# An antibody Fv at the helical face of a Vibrio DUF4116 protein

The surface covered by the binder was a mostly helical face of a DUF4116 domain-containing protein from Vibrio. It presented an acidic patch, a central stretch of aromatic and aliphatic side chains, and a basic edge beside a loop. No experimental measurements entered this work: the structures and the effects on binding were all computational predictions.

Target sequence: MYRILPKCLLNQWHYEKLIKLNGVFLKWIPQEMKNYDLCFDALSSDGTLLKYVPNELIDKPMCYEALCRNNNARACVPDSLWDAHCERIIAKKLNGYHCSYI

Starting Fv: VH: QVQLQESGPGLVKPSETLSLTCTVSGFSIRKNFWSWIRQPPGKGLEWIGYILSGGFTDFHSPLKSRVTISVDTSKNQFSLKLSSVTAADTAVYYCAKERIGYSGSSSAGSAFDYWGQGTLVTVSS VL: DIQMTQSPSSLSASVGDRVTITCRASENINKYLAWYQQKQGKAPKLLLYAASNLADGVPSRFSGSGSGTDYTLTISSLQPEDFATYFCQHNGGSSWTFGQGTKLEIK

This is the structural model for those sequences.
């Protein structure tokens, strides 16, 4: 149902509610309706959802959030954004640290 | 321009919890790591810990069991709680922003490019 | 944790002097080192990062060098506004420690 509806029938409030339920819905949201905060919020469900974020929105803080949520997000981080902070997060997670959703 | 400002009680009784808030303006709290650093009067600086807005934290290991750092993205604020304080916790407390770049450089580590003005917290009966 | 030891603990100098402050780490820190200046009653100000790169707005009379465990901050010609306490900081990995500070006083 949601995937076949014209984007003009859904508003930003509806997308925000879907992402609150589960970030996986980012996969189905039209690219032009994806904003920074919506994408950032989706990553709290699974860091590998970074692959569905429009490239122009991906920045270092999003990469840090994605890695914090899931080590496998490393494959989704652009090489140009990989830095010592990314390495710090990965190293801490290997020692058993887990991010808490607040 | 980026500004940080600490707020909270300047006097805390021994064994109680020290609680401070840093208000960030001119920069989104989602876009950086945020640290607390303290300085006992006439002494050196001690890093306490940091938070990334999604909840990732790390702490100076001697303090780890007593420290909580939290973030409120709607108010663009982050906070420190230090439990079971003693006179040794009397210090000026600073909040600080880490320096990060948008390029792929792996240099620099976690230098602090913006600091609050600091707030003295005295632990006294 | 990595220990950072500064030398000297205090120093007296005159305007125009060349001043060198050293910082020794307990193990190799691979240039993950910053320098800060702190004037009495004020927050620290970042001077240098990655051992030798000047922060924005810092005068060119400040310079840094070193590698491995041994690092130096140099002020080539001391100015009246440079009298302050100076701190080094290890900022690599997951443990960040400051040196104990070097107080630079007018002679």
């Amino acid at each position: 149902m949601y995937r076949i509806l014209p984007k003009c029938l859904l508003n930003q409030w509806h997308y925000e509610k879907l992402i609150k339920l589960n970030g996986v819905f980012l996969k189905w949201i039209p690219q032009e309706m994806k904003n920074y905060d919506l994408c950032f919020d989706a990553l709290s469900s699974d860091g590998t959802l970074l692959k569905y974020v429009p490239n122009e929105l991906i920045d270092k803080p999003m990469c840090y959030e994605a890695l914090c949520r899931n080590n496998n997000a490393r494959a989704c981080v652009p090489d140009s954004l990989w830095d010592a902070h990314c390495e710090r997060i990965i190293a801490k997670k290997l020692n058993g640290y887990h991010c808490s959703y607040i | 321009q980026v500004q940080l400002q600490e707020s909270g009680p300047g006097l805390v009784k021994p064994s109680e919890t020290l609680s401070l808030t840093c208000t960030v303006s001119g920069f989104s709290i989602r876009k950086n790591f945020w640290s607390w650093i303290r300085q006992p009067p006439g002494k050196g600086l001690e890093w306490i810990g940091y938070i990334l807005s999604g909840g990732f934290t790390d702490f100076h290991s001697p303090l780890k069991s007593r420290v909580t750092i939290s973030v409120d993205t709607s108010k663009n604020q982050f906070s420190l709680k230090l439990s079971s304080v003693t006179a040794a916790d009397t210090a000026v407390y600073y909040c600080a922003k880490e320096r990060i770049g948008y390029s792929g450089s792996s240099s620099a580590g976690s230098a602090f490019d913006y600091w609050g003005q600091g707030t003295l917290v005295t632990v006294s009966s | 944790d990595i220990q950072m030891t500064q030398s000297p603990s205090s120093l007296s100098a005159s305007v125009g002097d060349r001043v060198t402050i050293t910082c020794r780490a307990s193990e190799n820190i691979n240039k993950y080192l910053a320098w800060y200046q702190q004037k009495q009653g004020k927050a620290p100000k970042l001077l240098l990062y990655a051992a030798s790169n000047l922060a924005d707005g810092v005068p060119s009379r400040f310079s840094g060098s070193g590698s491995g465990t041994d690092y130096t901050l140099t002020i080539s010609s001391l100015q009246p506004e440079d009298f302050a306490t100076y701190f080094c900081q290890h900022n690599g990995g997951s443990s960040w420690t400051f040196g104990q500070g070097t107080k630079l006083e007018i002679k």

Binder residues carry the prefix H: (heavy chain) or L: (light chain), and target residues carry none. Numbering runs sequentially along each chain rather than by an antibody scheme. Each mutant was made from, and compared with, the best design so far, called the working design.

## CDR-H2 and CDR-H3 over the central helices

After H:L52F, predicted binding of the target improved. H:Leu52, in CDR-H2, had rested against Tyr64, and the phenylalanine kept that contact while reaching Glu65. A broad ring plausibly covered this helical surface better than leucine, although a hydrogen bond from H:Thr57 to Tyr97 was lost. This mutant became the working design.

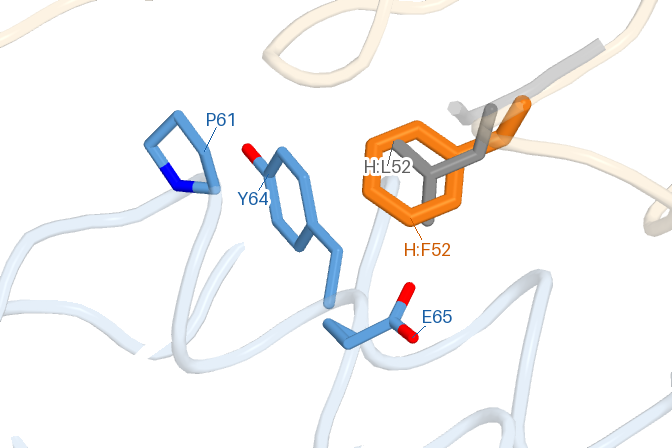
H:L52F beside Pro61, Tyr64 and Glu65, with the old side chain in gray, the new one in orange and target residues in blue. These views use one predicted model apiece and draw its polar contacts as dashes; only those that persist from model to model count as bonds in the text.

The paired swaps H:E98L + H:G104N in CDR-H3 brought a decline in computed binding. H:Glu98 had hydrogen-bonded to His85 and formed a salt bridge with Arg88, whereas leucine could only lie against His85. The asparagine merely grazed Asp79, Ser80 and Trp82. Losing the carboxylate was a likely cost, though neither swap was tested alone, and both were dropped.

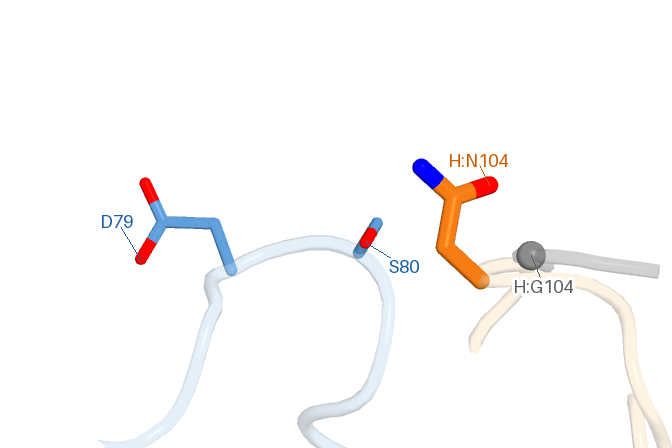
H:G104N near Asp79 and Ser80.

When the binder was altered by H:F52Y + H:G101W, its modelled grip loosened greatly. No reliable bound arrangement emerged. H:Phe52 had lain against Tyr64 and Glu65, and the backbone of H:Gly101 had hydrogen-bonded to Lys60. Either the added hydroxyl or a bulky indole in place of a flexible glycine might have been hard to accommodate.

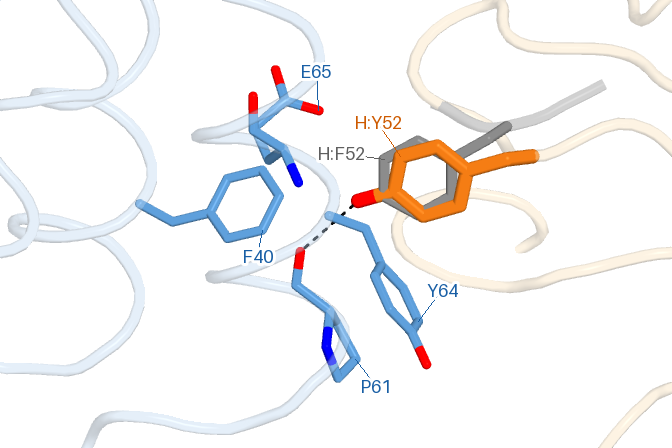
H:F52Y with Phe40, Pro61, Tyr64 and Glu65.

Introducing H:F56G severely impaired predicted binding. This CDR-H2 ring had nestled among Cys68, Ile89, Lys92, Tyr97 and Cys99, where the helices met the target's loop. Glycine only brushed Cys68, and the neighbouring H:Gly55 lost its backbone hydrogen bond to Tyr97. The ring thus appeared both to fill a largely nonpolar site and to steady the adjacent backbone, and it was retained.

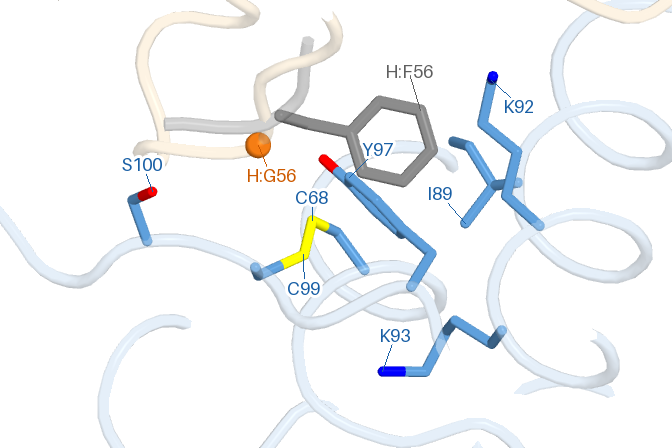
H:F56G among Cys68, Ile89, Lys92, Tyr97 and Cys99.

## CDR-H1 and the surroundings of His85

For the H:K31R mutant, computed binding strength stayed about the same. Like the lysine in CDR-H1, arginine lay against Tyr36 and Pro61, and it added a salt bridge to Asp37. H:Arg30 already paired with that aspartate, so another positive charge may have offered little. Lysine was kept.

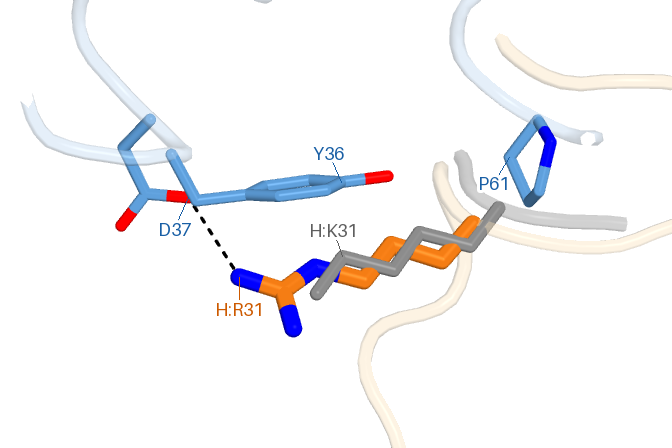
H:K31R beside Tyr36, Asp37 and Pro61.

With H:A108I, the expected result was no appreciable change in binding. The CDR-H3 alanine had scarcely reached Ala84, and isoleucine made no lasting contact with the target. The extra nonpolar bulk apparently had nothing to settle against, and it was not carried forward.

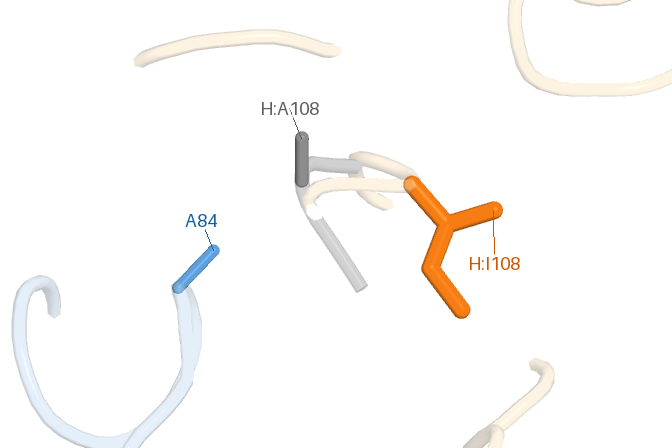
H:A108I near Ala84.

After H:D58E + H:E98K, predicted binding deteriorated sharply. The mutant could not be placed on the target with confidence. H:Asp58 had formed a salt bridge with Lys92, while H:Glu98 had engaged His85 and Arg88. The first swap lengthened an acid, but the second reversed a charge beside an arginine, making repulsion the more likely, though unproven, explanation.

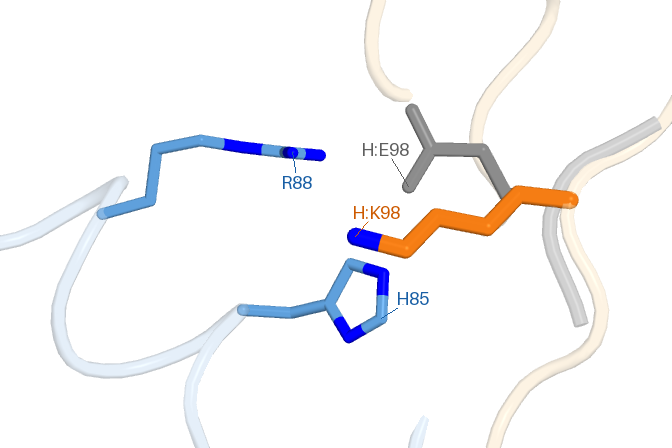
H:E98K laid onto the earlier design's pose, with His85 and Arg88.

The swap H:F33V in CDR-H1 yielded an improvement in computed binding. Phenylalanine had touched Tyr64, His85, Arg88 and Ile89, and valine kept only Tyr64 and His85. Its neighbours rearranged, however: H:Phe52 exchanged Glu65 for Ile89, H:Tyr50 hydrogen-bonded to His85, and the H:Thr57 backbone bonded to Lys92. The smaller side chain seemed to give CDR-H2 room to seat itself, and this mutant became the working design.

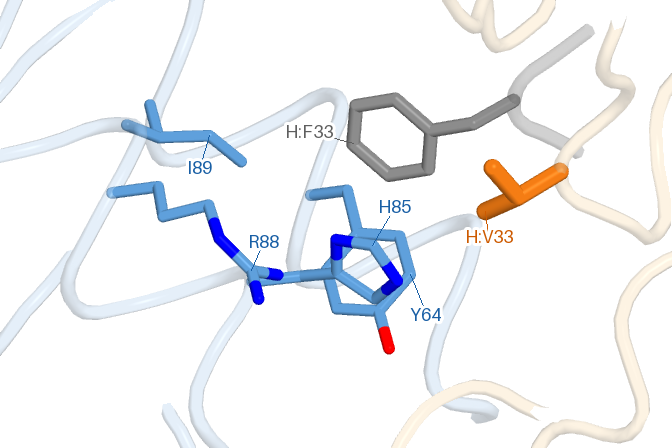
H:F33V with Tyr64, His85, Arg88 and Ile89.

Altering the binder by H:R30S drastically loosened its predicted grip. H:Arg30 had bridged Asp37 and Asp41 while lying against Phe40; with serine, no dependable complex was obtained. Short and uncharged, serine presumably could neither reach nor complement the acidic patch. This single swap marked the arginine as an anchor, and it stayed.

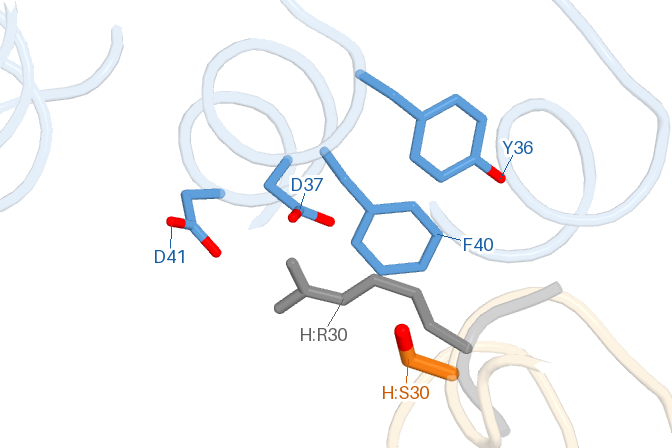
H:R30S laid onto the earlier design's pose, with Tyr36, Asp37, Phe40 and Asp41.

## CDR-H2 along the basic edge

When introduced, H:T57K had little effect on modelled binding. Threonine had hydrogen-bonded to Lys92 and Tyr97 through its backbone, and lysine preserved the bond to Tyr97. Elsewhere, the H:Gly54 backbone gained a bond to Arg69, while H:Lys64 drew close to the like-charged Lys92. Gains and losses may have cancelled at a position that worked mainly through its backbone. Threonine was retained.

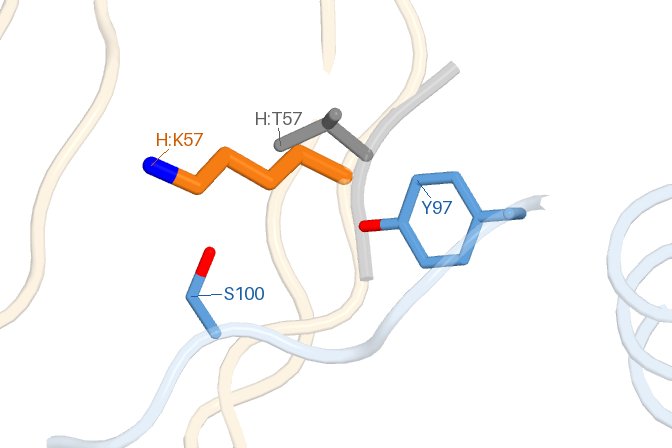
H:T57K near Tyr97 and Ser100.

For the H:Y50L + H:G54S mutant, predicted binding strength grew. Tyrosine had contacted and hydrogen-bonded to His85, whereas leucine lay against Arg88. Glycine had only skimmed the target, but serine rested on Cys68 and made a backbone hydrogen bond to Arg69. H:Phe52 also reached His85, and H:Phe56 and H:Asp58 closed against Arg88. CDR-H2 appeared to fit more snugly, though the credit could not be divided between the swaps. Both entered the working design.

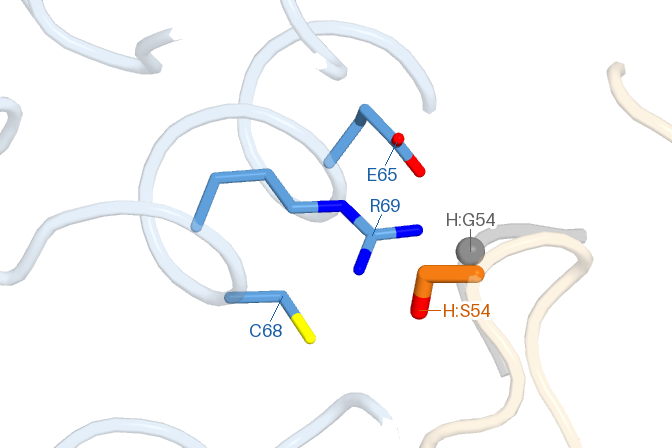
H:G54S beside Glu65, Cys68 and Arg69.

## The flanks around Tyr36 and Ala84

With H:K31R + L:S94V, binding was expected to remain much as before. Arginine kept the lysine's contact with Tyr36 and added a salt bridge, this time to Asp59. In CDR-L3, valine preserved the serine's backbone hydrogen bond to Arg88 and also leaned against that residue. The added contacts did not explain the unchanged outcome, and neither swap was adopted.

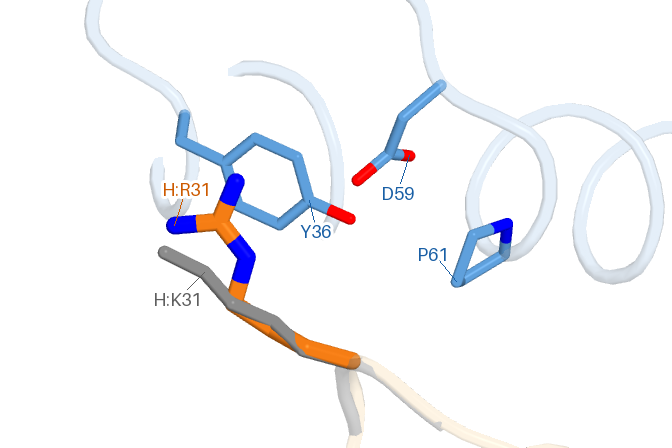
H:K31R with Tyr36, Asp59 and Pro61.

After H:R30H + H:T57I, computed binding deteriorated markedly. Histidine gave up the arginine's salt bridges to Asp37 and Asp41 and its contacts with Tyr36 and Phe40, only grazing Ile102. Isoleucine kept the threonine's backbone bonds to Lys92 and Tyr97. Together with H:R30S, this pointed to the loss of arginine as the probable cause, histidine being shorter and mostly neutral. A new salt bridge from H:Lys31 to Asp37 did not rescue the mutant.

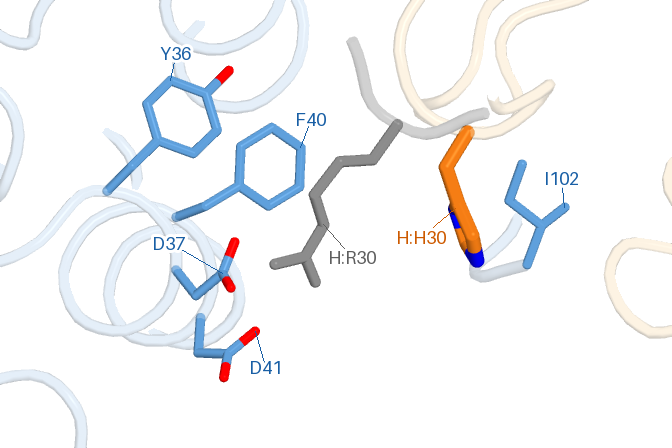
H:R30H with Tyr36, Asp37, Phe40, Asp41 and Ile102.

The swaps H:S107D + L:N53S produced no clear change in predicted binding. The CDR-H3 serine had made no persistent contact, whereas aspartate touched Asp83 and hydrogen-bonded to the Ala84 backbone. The nearness of a like charge may have offset that bond. The CDR-L2 position had no stable contact with either side chain, and the working design stood.

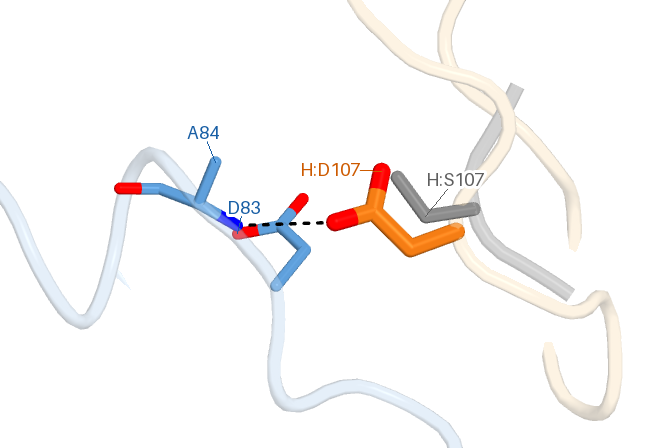
H:S107D beside Asp83 and Ala84.

When the binder was altered by H:N32D + H:E98M, its modelled grip was greatly loosened. No trustworthy binding geometry was found. H:Asn32 had lightly touched Pro61, and H:Glu98 had lain against His85 and hydrogen-bonded to it. Methionine could not reproduce that bond, consistent with the earlier replacements of this glutamate, but the new charge in CDR-H1 might also have contributed. Both swaps were discarded.

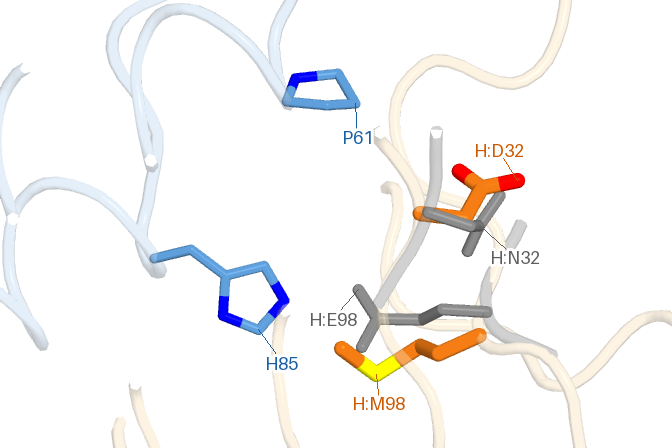
H:N32D + H:E98M laid onto the earlier design's pose, with Pro61 and His85.

Introduced alone into the current working design, H:K31R left predicted binding essentially unchanged. Arginine again kept the Tyr36 contact and gained a salt bridge to Asp59. Such a peripheral ion pair may barely have repaid the cost of shedding water, and lysine remained.

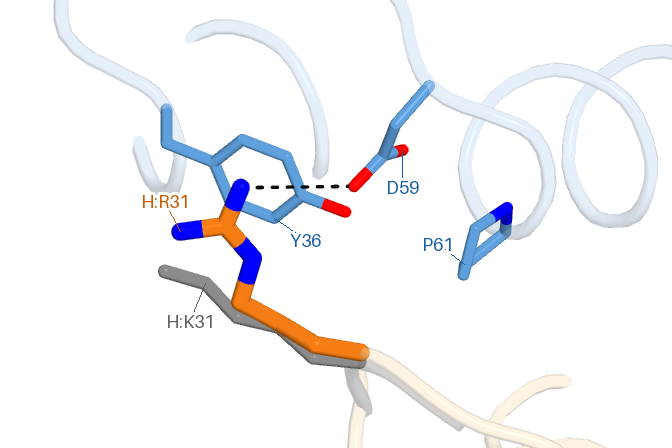
H:K31R near Tyr36, Asp59 and Pro61.

## The interface as a whole

The best design carried H:F33V + H:Y50L + H:L52F + H:G54S. It was predicted to bind far better than the starting Fv, with a confidently modelled interface.

Its sequence was: VH: QVQLQESGPGLVKPSETLSLTCTVSGFSIRKNVWSWIRQPPGKGLEWIGLIFSSGFTDFHSPLKSRVTISVDTSKNQFSLKLSSVTAADTAVYYCAKERIGYSGSSSAGSAFDYWGQGTLVTVSS VL: DIQMTQSPSSLSASVGDRVTITCRASENINKYLAWYQQKQGKAPKLLLYAASNLADGVPSRFSGSGSGTDYTLTISSLQPEDFATYFCQHNGGSSWTFGQGTKLEIK

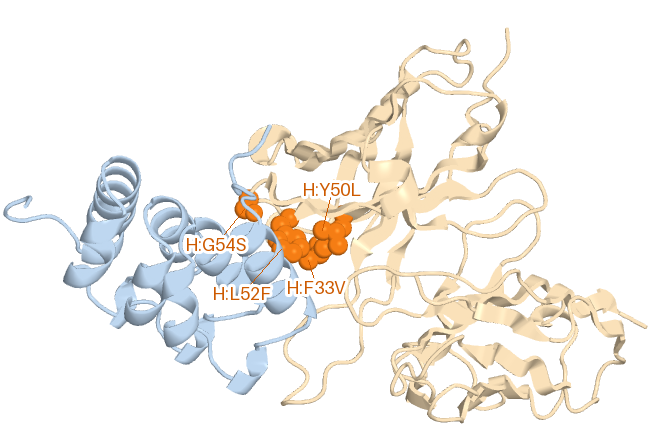
The whole final complex, with the target in pale blue, the binder in pale orange and side chains differing from the start as orange spheres.

The predictions favored two anchors: the long, positive H:Arg30 across Asp37, Asp41 and Phe40, and the aromatic H:Phe56 against Ile89, Lys92, Tyr97 and Cys99. Between them, the preferred surface combined H:Phe52 over Tyr64, His85 and Ile89 with a compact H:Val33. H:Leu50 and H:Ser54 were favored as a pair. H:Asp58 complemented Arg88 and Lys92, and H:Glu98 hydrogen-bonded to His85. Every mutant lacking that glutamate fared worse, although each carried a second swap.

The predictions argued against shortening or neutralising H:Arg30, removing the H:Phe56 ring, and combining H:F52Y with H:G101W. They offered little reward for the swaps tried at H:31, H:107, H:108, L:53 and L:94, or for lysine at H:57. This target appeared to prefer matched charges on either side of a close-fitting, uncrowded nonpolar centre.